Side-chain replacements in a minibinder against a GIY-YIG domain protein

A methionine on a helix near the end of the target chain offers a binder a flexible, nonpolar side chain, with leucines, isoleucines and charged residues around it. The target is a GIY-YIG domain-containing protein from Bacteria candidate phyla, and the binder is a 77-residue minibinder. All structures and binding effects here are computed, so experiments might show something different.

Target sequence: MYYVYVIKSESGRIYVGRTSDLKRRIEEHQNGKNRTTKRMGKIRLIFYEAFLAKEDSIRRERYFKTNPGKKSLKLILRESIMLQSIIK

Starting binder sequence: SREARILKKMLKAFGGILVKIVEKGLTEKQVRRKSKRETMKFLKGAGDDKKDRKLIKSAARKMLPFLLALAKGDIAD

Backbone model:
């Protein structure tokens, strides 16, 4: 399975990534081992999608990294974002 | 639980404010006003219940900073 995932920092920064091993990748982010997200501080996984085909996951990640895609994520995840603000 | 039901309703209400910011663009003043209005609705529904009122106030206080930052443009659109 190929995953597209979304993590959010406490400050509200959103990062989109792709992986075949979601658990390991999230642990790497939490341990500050990703240079891009290390500056985000504490993060939480708030959403993921699973794809059978790798190419589908690549196209999906690409879309979510565009400005329209990021806007769509905020609308889709409106309650998840608010929930994360409460529970840290 | 009762607390979980209150929080779910608040997530929906404040999530609605988030949607308005993203779709229409709201000023910080408008966000504060809308957040206060929603909070007052929940407080009215809670009546004299001290636990419910404390939960509502705490949740609103925790959700507001993100909405203000979003309205201000500090979070990428």
């Amino acid at each position: 399975m190929y995953y597209v995932y979304v993590i959010k920092s406490e400050s509200g920064r959103i990062y989109v990534g792709r992986t075949s091993d979601l658990k390991r990748r999230i642990e790497e982010h939490q341990n500050g081992k990703n240079r891009t997200t290390k500056r985000m501080g504490k993060i939480r996984l708030i959403f993921y999608e699973a794809f059978l085909a790798k190419e589908d996951s690549i196209r999906r990640e690409r879309y979510f990294k565009t400005n329209p895609g990021k806007k769509s994520l905020k609308l889709i995840l409106r309650e998840s974002i608010m929930l994360q603000s409460i529970i840290k | 639980s009762r607390e979980a039901r209150i929080l779910k309703k608040m997530l929906k209400a404040f999530g609605g404010i988030l949607v308005k910011i993203v779709e229409k663009g709201l000023t910080e003043k408008q966000v504060r006003r809308k957040s206060k209005r929603e909070t007052m609705k929940f407080l009215k529904g809670a009546g004299d219940d001290k636990k419910d009122r404390k939960l509502i106030k705490s949740a609103a206080r925790k959700m507001l900073p993100f909405l203000l930052a979003l309205a201000k443009g500090d979070i990428a659109d």

Every replacement is made in the binder, and each trial is built on and compared with the best design so far.

Trial 1. Binder Phe66, in helix 3, rests against target Lys8, Gly12, Ile81 and Met82, while Asp77, in the binder's terminal loop, grazes target Lys70. What do F66Y and D77F do together? Prediction: The pair is expected to hurt and is dropped. Tyr66 loses the Lys8 contact, and Phe77 meets target Ile14, Lys70 and Lys74. Either replacement could be responsible.

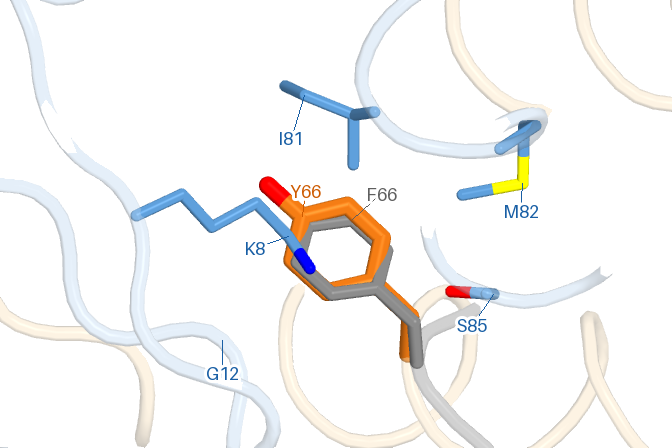
F66Y is shown with the old side chain in gray, the new one in orange, and target Lys8, Gly12, Ile81, Met82 and Ser85 in blue. In every panel, a dashed line is a polar contact in that particular model; a bond that most other predictions lack is treated as absent in the text.

Trial 2. Binder Leu7, in helix 1, only brushes target Ile86. What follows from shortening it with L7A? Prediction: The variant comes out far behind, so Leu7 stays. The binder can no longer be placed reliably on the target, which the loss of so light a contact does not explain.

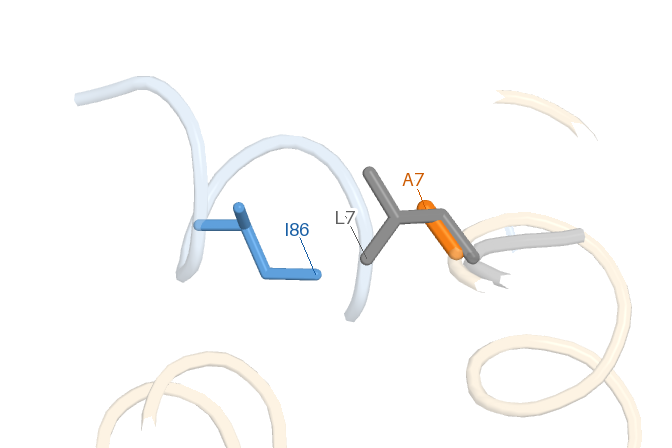
L7A is overlaid on the earlier design's pose, beside target Ile86.

Trial 3. How does F66T fare, trading the binder ring that touches target Lys8, Gly12, Ile81 and Met82 for a small polar side chain? Prediction: It is favored by the calculation and carried forward. Thr66 gives up Ile81, keeps the other three contacts and forms a hydrogen bond with target Ser85. A hydroxyl on a short side chain seems to suit this partly polar spot.

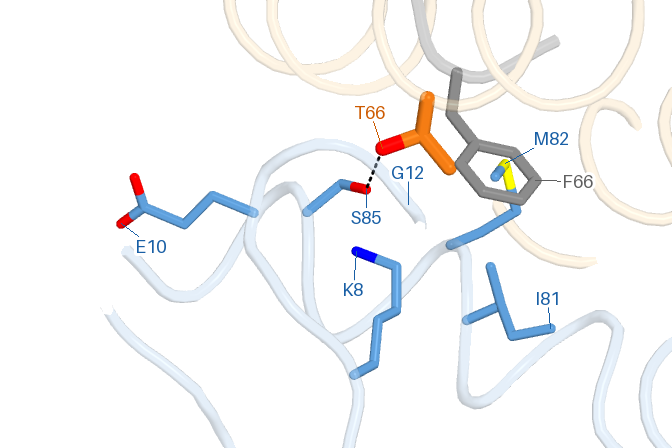
F66T is shown among target Lys8, Gly12, Ile81, Met82 and Ser85.

Trial 4. Binder Leu70, in helix 3, lies against target Lys74. What is the effect of L70Y? Prediction: The replacement is predicted to boost binding and is kept. Tyr70 still meets Lys74 and also reaches target Gly12, hydrogen bonding to its backbone. The longer, hydroxyl-tipped side chain probably helps by spanning the target's helix and strand.

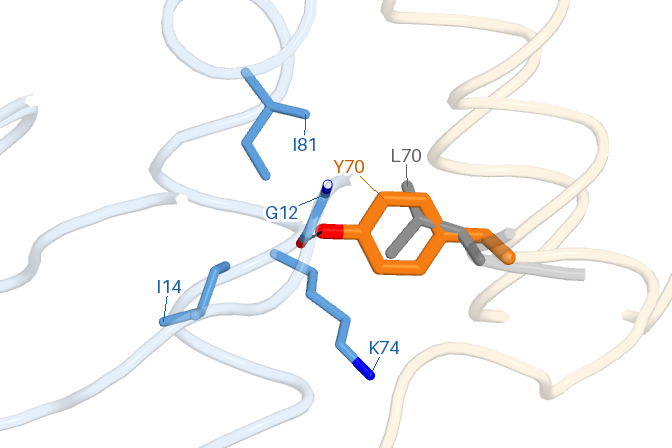
L70Y appears with target Gly12, Ile14, Lys74 and Ile81.

Trial 5. Binder Thr66 now touches target Met82 and hydrogen bonds to Ser85. What happens with the nonpolar replacement T66L? Prediction: It comes out behind, and Thr66 remains. Leu66 contacts target Ile81 and Met82 but cannot make the hydrogen bond, which suggests that the link to Ser85 is worth more than added nonpolar contact.

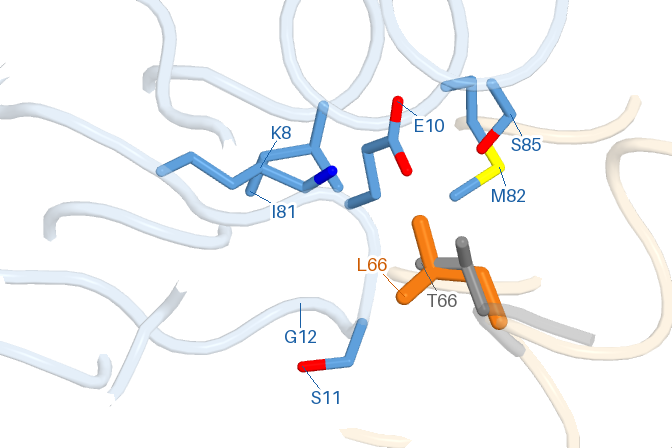
T66L is drawn near target Lys8, Gly12, Ile81, Met82 and Ser85.

Trial 6. Binder Phe14, in helix 1, sits against target Met82. How does F14R compare? Prediction: Arginine is expected to diminish binding and is set aside. Arg14 still reaches Met82, while binder Leu11 loses touch with target Glu79. A charged side chain is probably a poorer partner for methionine than an aromatic ring.

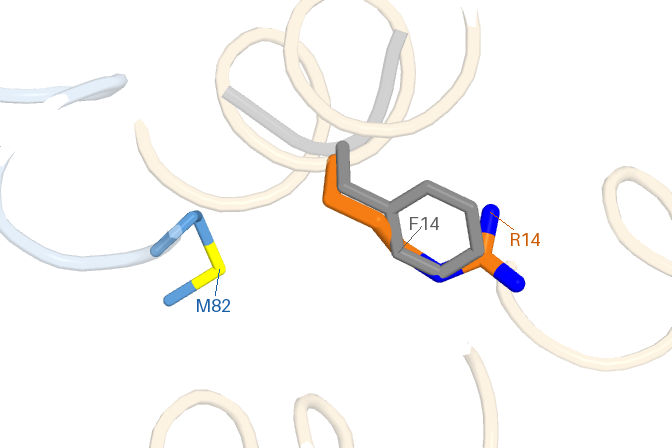
F14R is shown beside target Met82.

Trial 7. Binder Asp77 lies against target Lys70. Does lengthening it with D77E matter? Prediction: The result is essentially unchanged, so Asp77 stays. Glu77 keeps the contact and adds a salt bridge to Lys70. At a chain end, competition from water and lost flexibility may cancel what such a charge pair offers.

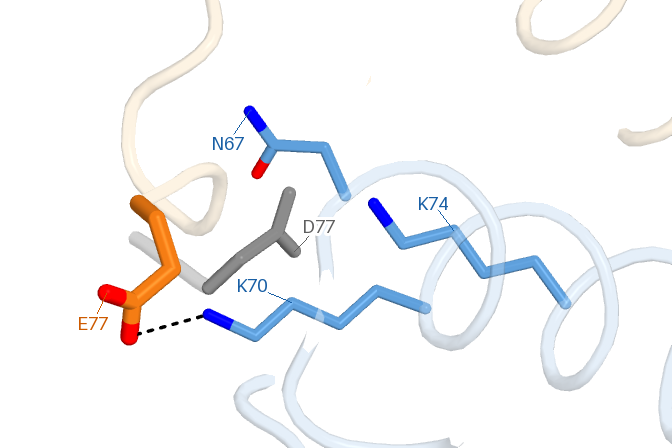
D77E appears with target Asn67, Lys70 and Lys74.

Trial 8. Binder Leu11, in helix 1, touches target Glu79, Met82 and Leu83, while the binder's loop residue Ala76 has no lasting target contact. What comes of L11V with A76F? Prediction: The pair is expected to help, and both are carried forward. Val11 retains Glu79 and Leu83, and Phe76 settles among target Ile14, Val16, Lys70, Leu73 and Lys74. Binder Ile75 gains a backbone hydrogen bond with target Ile14, and binder Leu7 now rests on target Ile86. The ring plausibly anchors the loop between strand and helix, though neither replacement is tested alone.

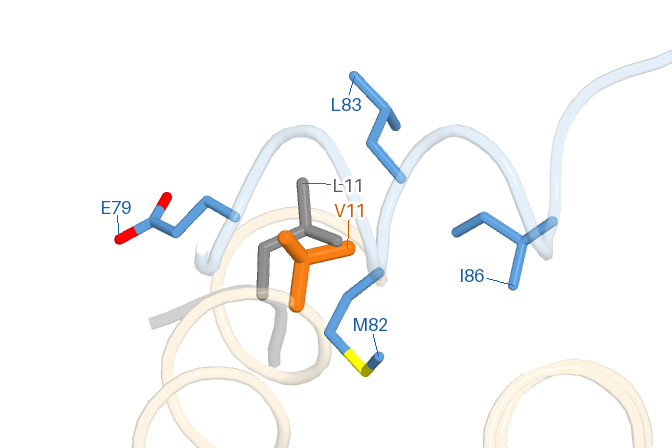
L11V is shown with target Glu79, Met82, Leu83 and Ile86.

Trial 9. What does F14I do, putting a branched aliphatic side chain where binder Phe14 meets target Met82? Prediction: The calculation disfavors it, and Phe14 is retained. The isoleucine also touches Met82, so the contacts alone do not explain the result. Since arginine falls behind too, the broad aromatic face may be what suits this methionine.

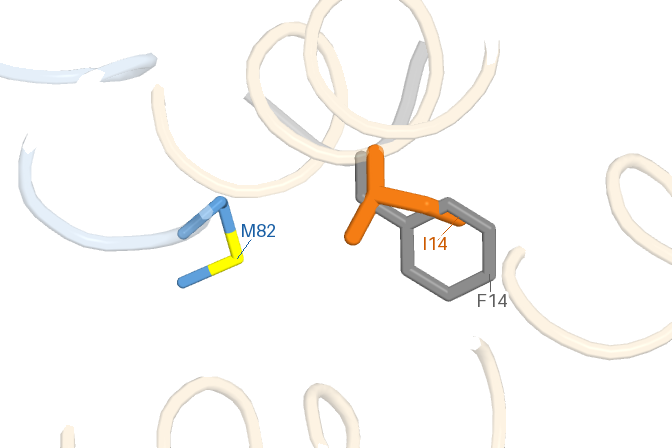
F14I is drawn next to target Met82.

Trial 10. With binder Leu7 now resting on target Ile86, how does L7A fare? Prediction: It makes no appreciable difference and is not adopted. Ala7 scarcely reaches Ile86, but binder Val11 picks up that contact and may compensate. The contrast with trial 2 suggests that the intervening replacements make the design less dependent on Leu7.

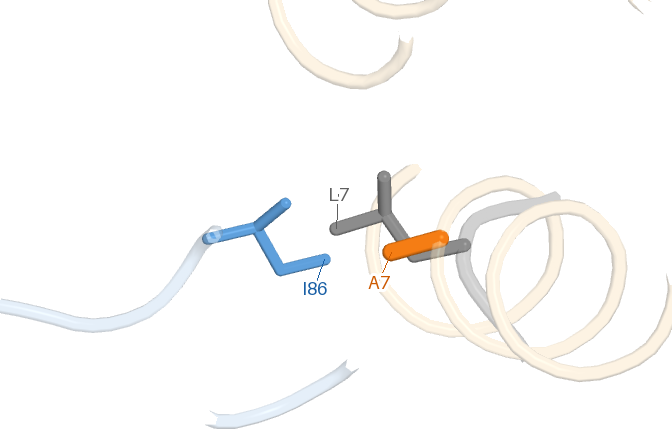
L7A is shown beside target Ile86.

Trial 11. Binder Gly15, in helix 1, grazes target Arg78 and Met82, while binder Ile75 touches target Ile14 and pairs with its backbone. What results from G15S with I75F? Prediction: The variant comes out about level, and neither replacement is kept. Ser15 contacts target Arg78 and Glu79, and Phe75 shifts to target Arg13 while preserving the backbone bond. Binder Leu18 trades target Arg78 for Lys74, so gains and losses may balance.

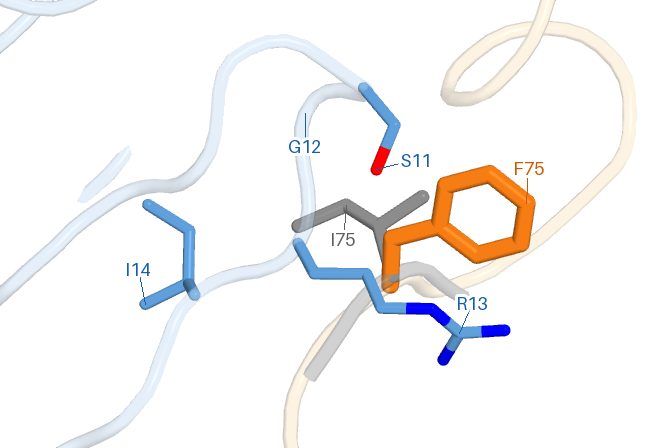
I75F appears with target Ser11, Gly12, Arg13 and Ile14.

Trial 12. Binder Leu18, in helix 1, nestles against target Arg78 and Ile81. What is the effect of L18R? Prediction: It is strongly disfavored by the calculation, and Leu18 stays. No dependable arrangement of the complex emerges. A likely reason is that a long, positive side chain fits poorly beside nonpolar Ile81 and is repelled by Arg78.

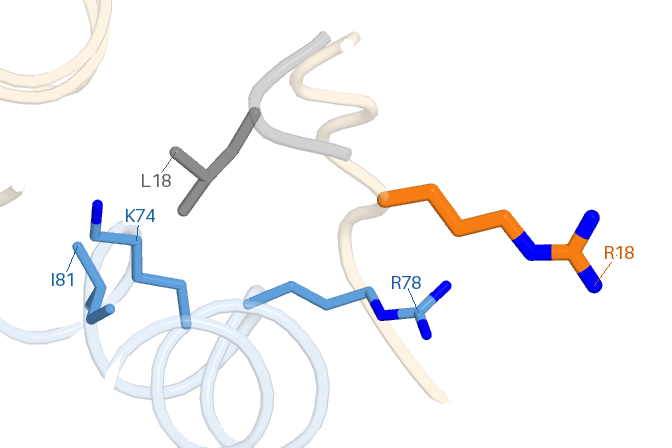
L18R is overlaid on the earlier design's pose, with target Lys74, Arg78 and Ile81.

Trial 13. What if L7F enlarges binder Leu7 where it meets target Ile86? Prediction: Binding is expected to stay much the same, and leucine is retained. Phe7 touches Ile86, as does binder Val11. In this version of the design, the position appears tolerant of both small and large nonpolar side chains.

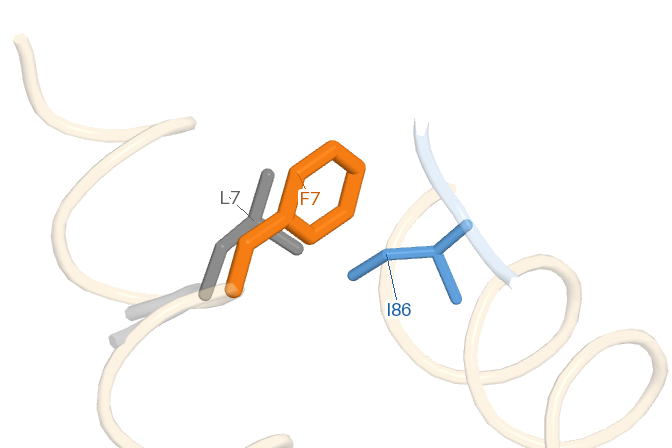
L7F is drawn next to target Ile86.

Trial 14. Binder Lys12, in helix 1, only skims target Glu79, and binder Ile75 holds target Ile14 through packing and a backbone bond. How do K12R and I75L fare together? Prediction: They come out neither ahead nor behind and are left out. Arg12 forms a salt bridge with Glu79, and Leu75 moves to target Gly12 with the backbone bond intact. Binder Leu18 loses target Arg78, possibly offsetting any gain.

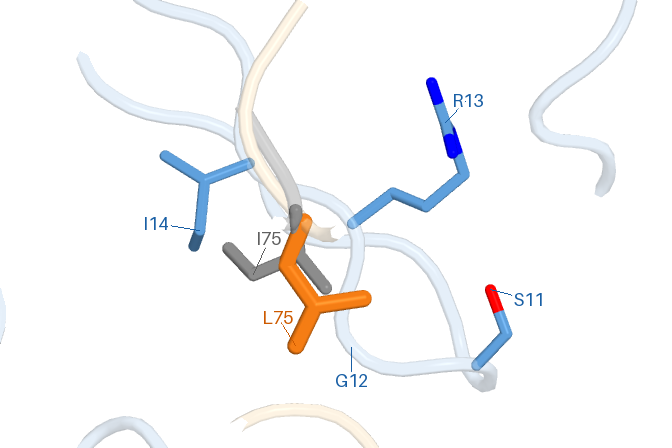
I75L is shown with target Ser11, Gly12, Arg13 and Ile14.

Trial 15. Binder Ile75 still lies against target Ile14, bonded backbone to backbone. What does the unbranched replacement I75M do? Prediction: It comes out ahead and is kept. Met75 preserves the backbone bond and touches both target Gly12 and Arg13, while binder Asp74 gains a backbone hydrogen bond to target Lys74. Leucine and phenylalanine each reach just one of those two strand residues, so methionine's flexibility may give a closer fit, although both were tried alongside another replacement.

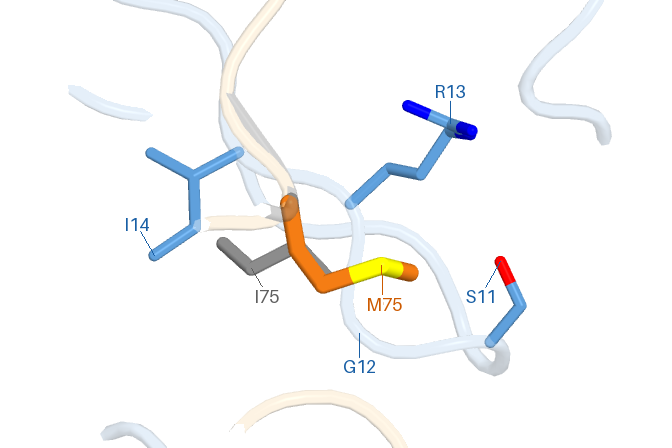
I75M appears beside target Ser11, Gly12, Arg13 and Ile14.

Trial 16. In helix 3, binder Leu67 contacts target Met82, and binder Ala69 brushes target Ser11. What follows from L67A with A69L? Prediction: The pair is predicted to diminish binding and is dropped. Ala67 hardly reaches Met82. Leu69 meets target Gly12, while binder Tyr70 loses its hold there and bonds to the backbone of target Lys74 instead. Thinner cover on Met82, displacement of Tyr70, or both could account for the result.

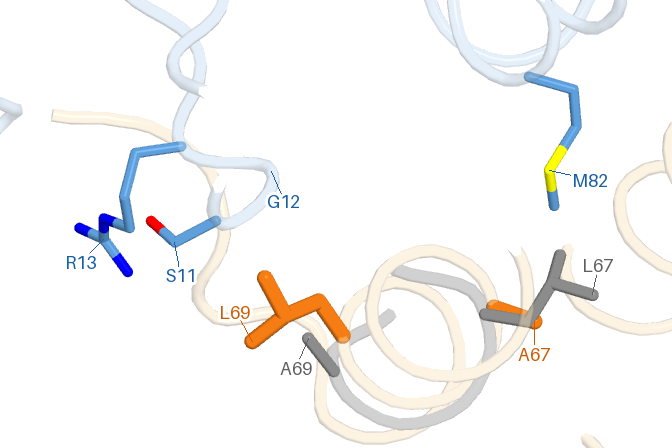
L67A and A69L are shown with target Ser11, Gly12, Arg13 and Met82.

The best design overall is that of trial 15, which carries L11V, F66T, L70Y, I75M and A76F. It comes out far ahead of the start in the prediction, and its interface is modelled with confidence.

Final binder sequence: SREARILKKMVKAFGGILVKIVEKGLTEKQVRRKSKRETMKFLKGAGDDKKDRKLIKSAARKMLPTLLAYAKGDMFD

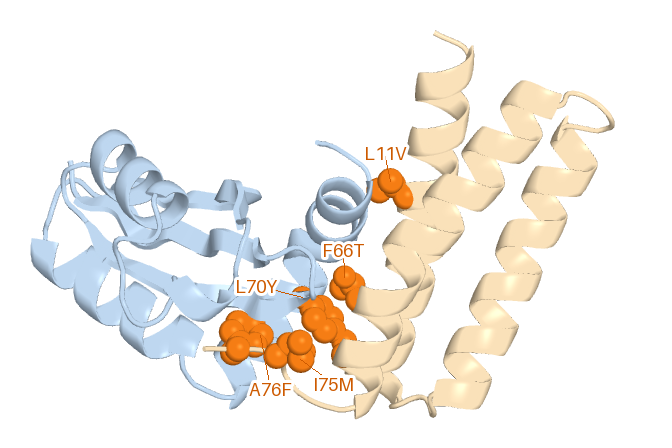
The whole final complex is shown with the target in pale blue, the binder in pale orange and the side chains that differ from the start as orange spheres.

Against this target, the predictions favor a nonpolar binder face over the helical part of the site. Binder Val11, Phe14, Met63 and Leu67 surround target Met82, with an aromatic ring preferred at position 14. Binder Leu18 covers target Arg78 and Ile81, and binder Val19 and Val22 meet target Leu75. In helix 3, the favored polar groups are a short hydroxyl side chain at position 66 for target Ser85 and a tyrosine at 70 for the backbone of target Gly12. The favored loop pairs with the backbone of target Ile14 and carries a flexible methionine at 75, probably aided by an aromatic anchor at 76.

The calculations disfavor arginine at binder position 18 especially, along with arginine or isoleucine at 14, larger nonpolar side chains at 66, and shrinking 67 while enlarging 69. Shortening binder Leu7 is tolerated only in the later design, and the variants that add a salt bridge through Arg12 or Glu77 of the binder bring no predicted advantage.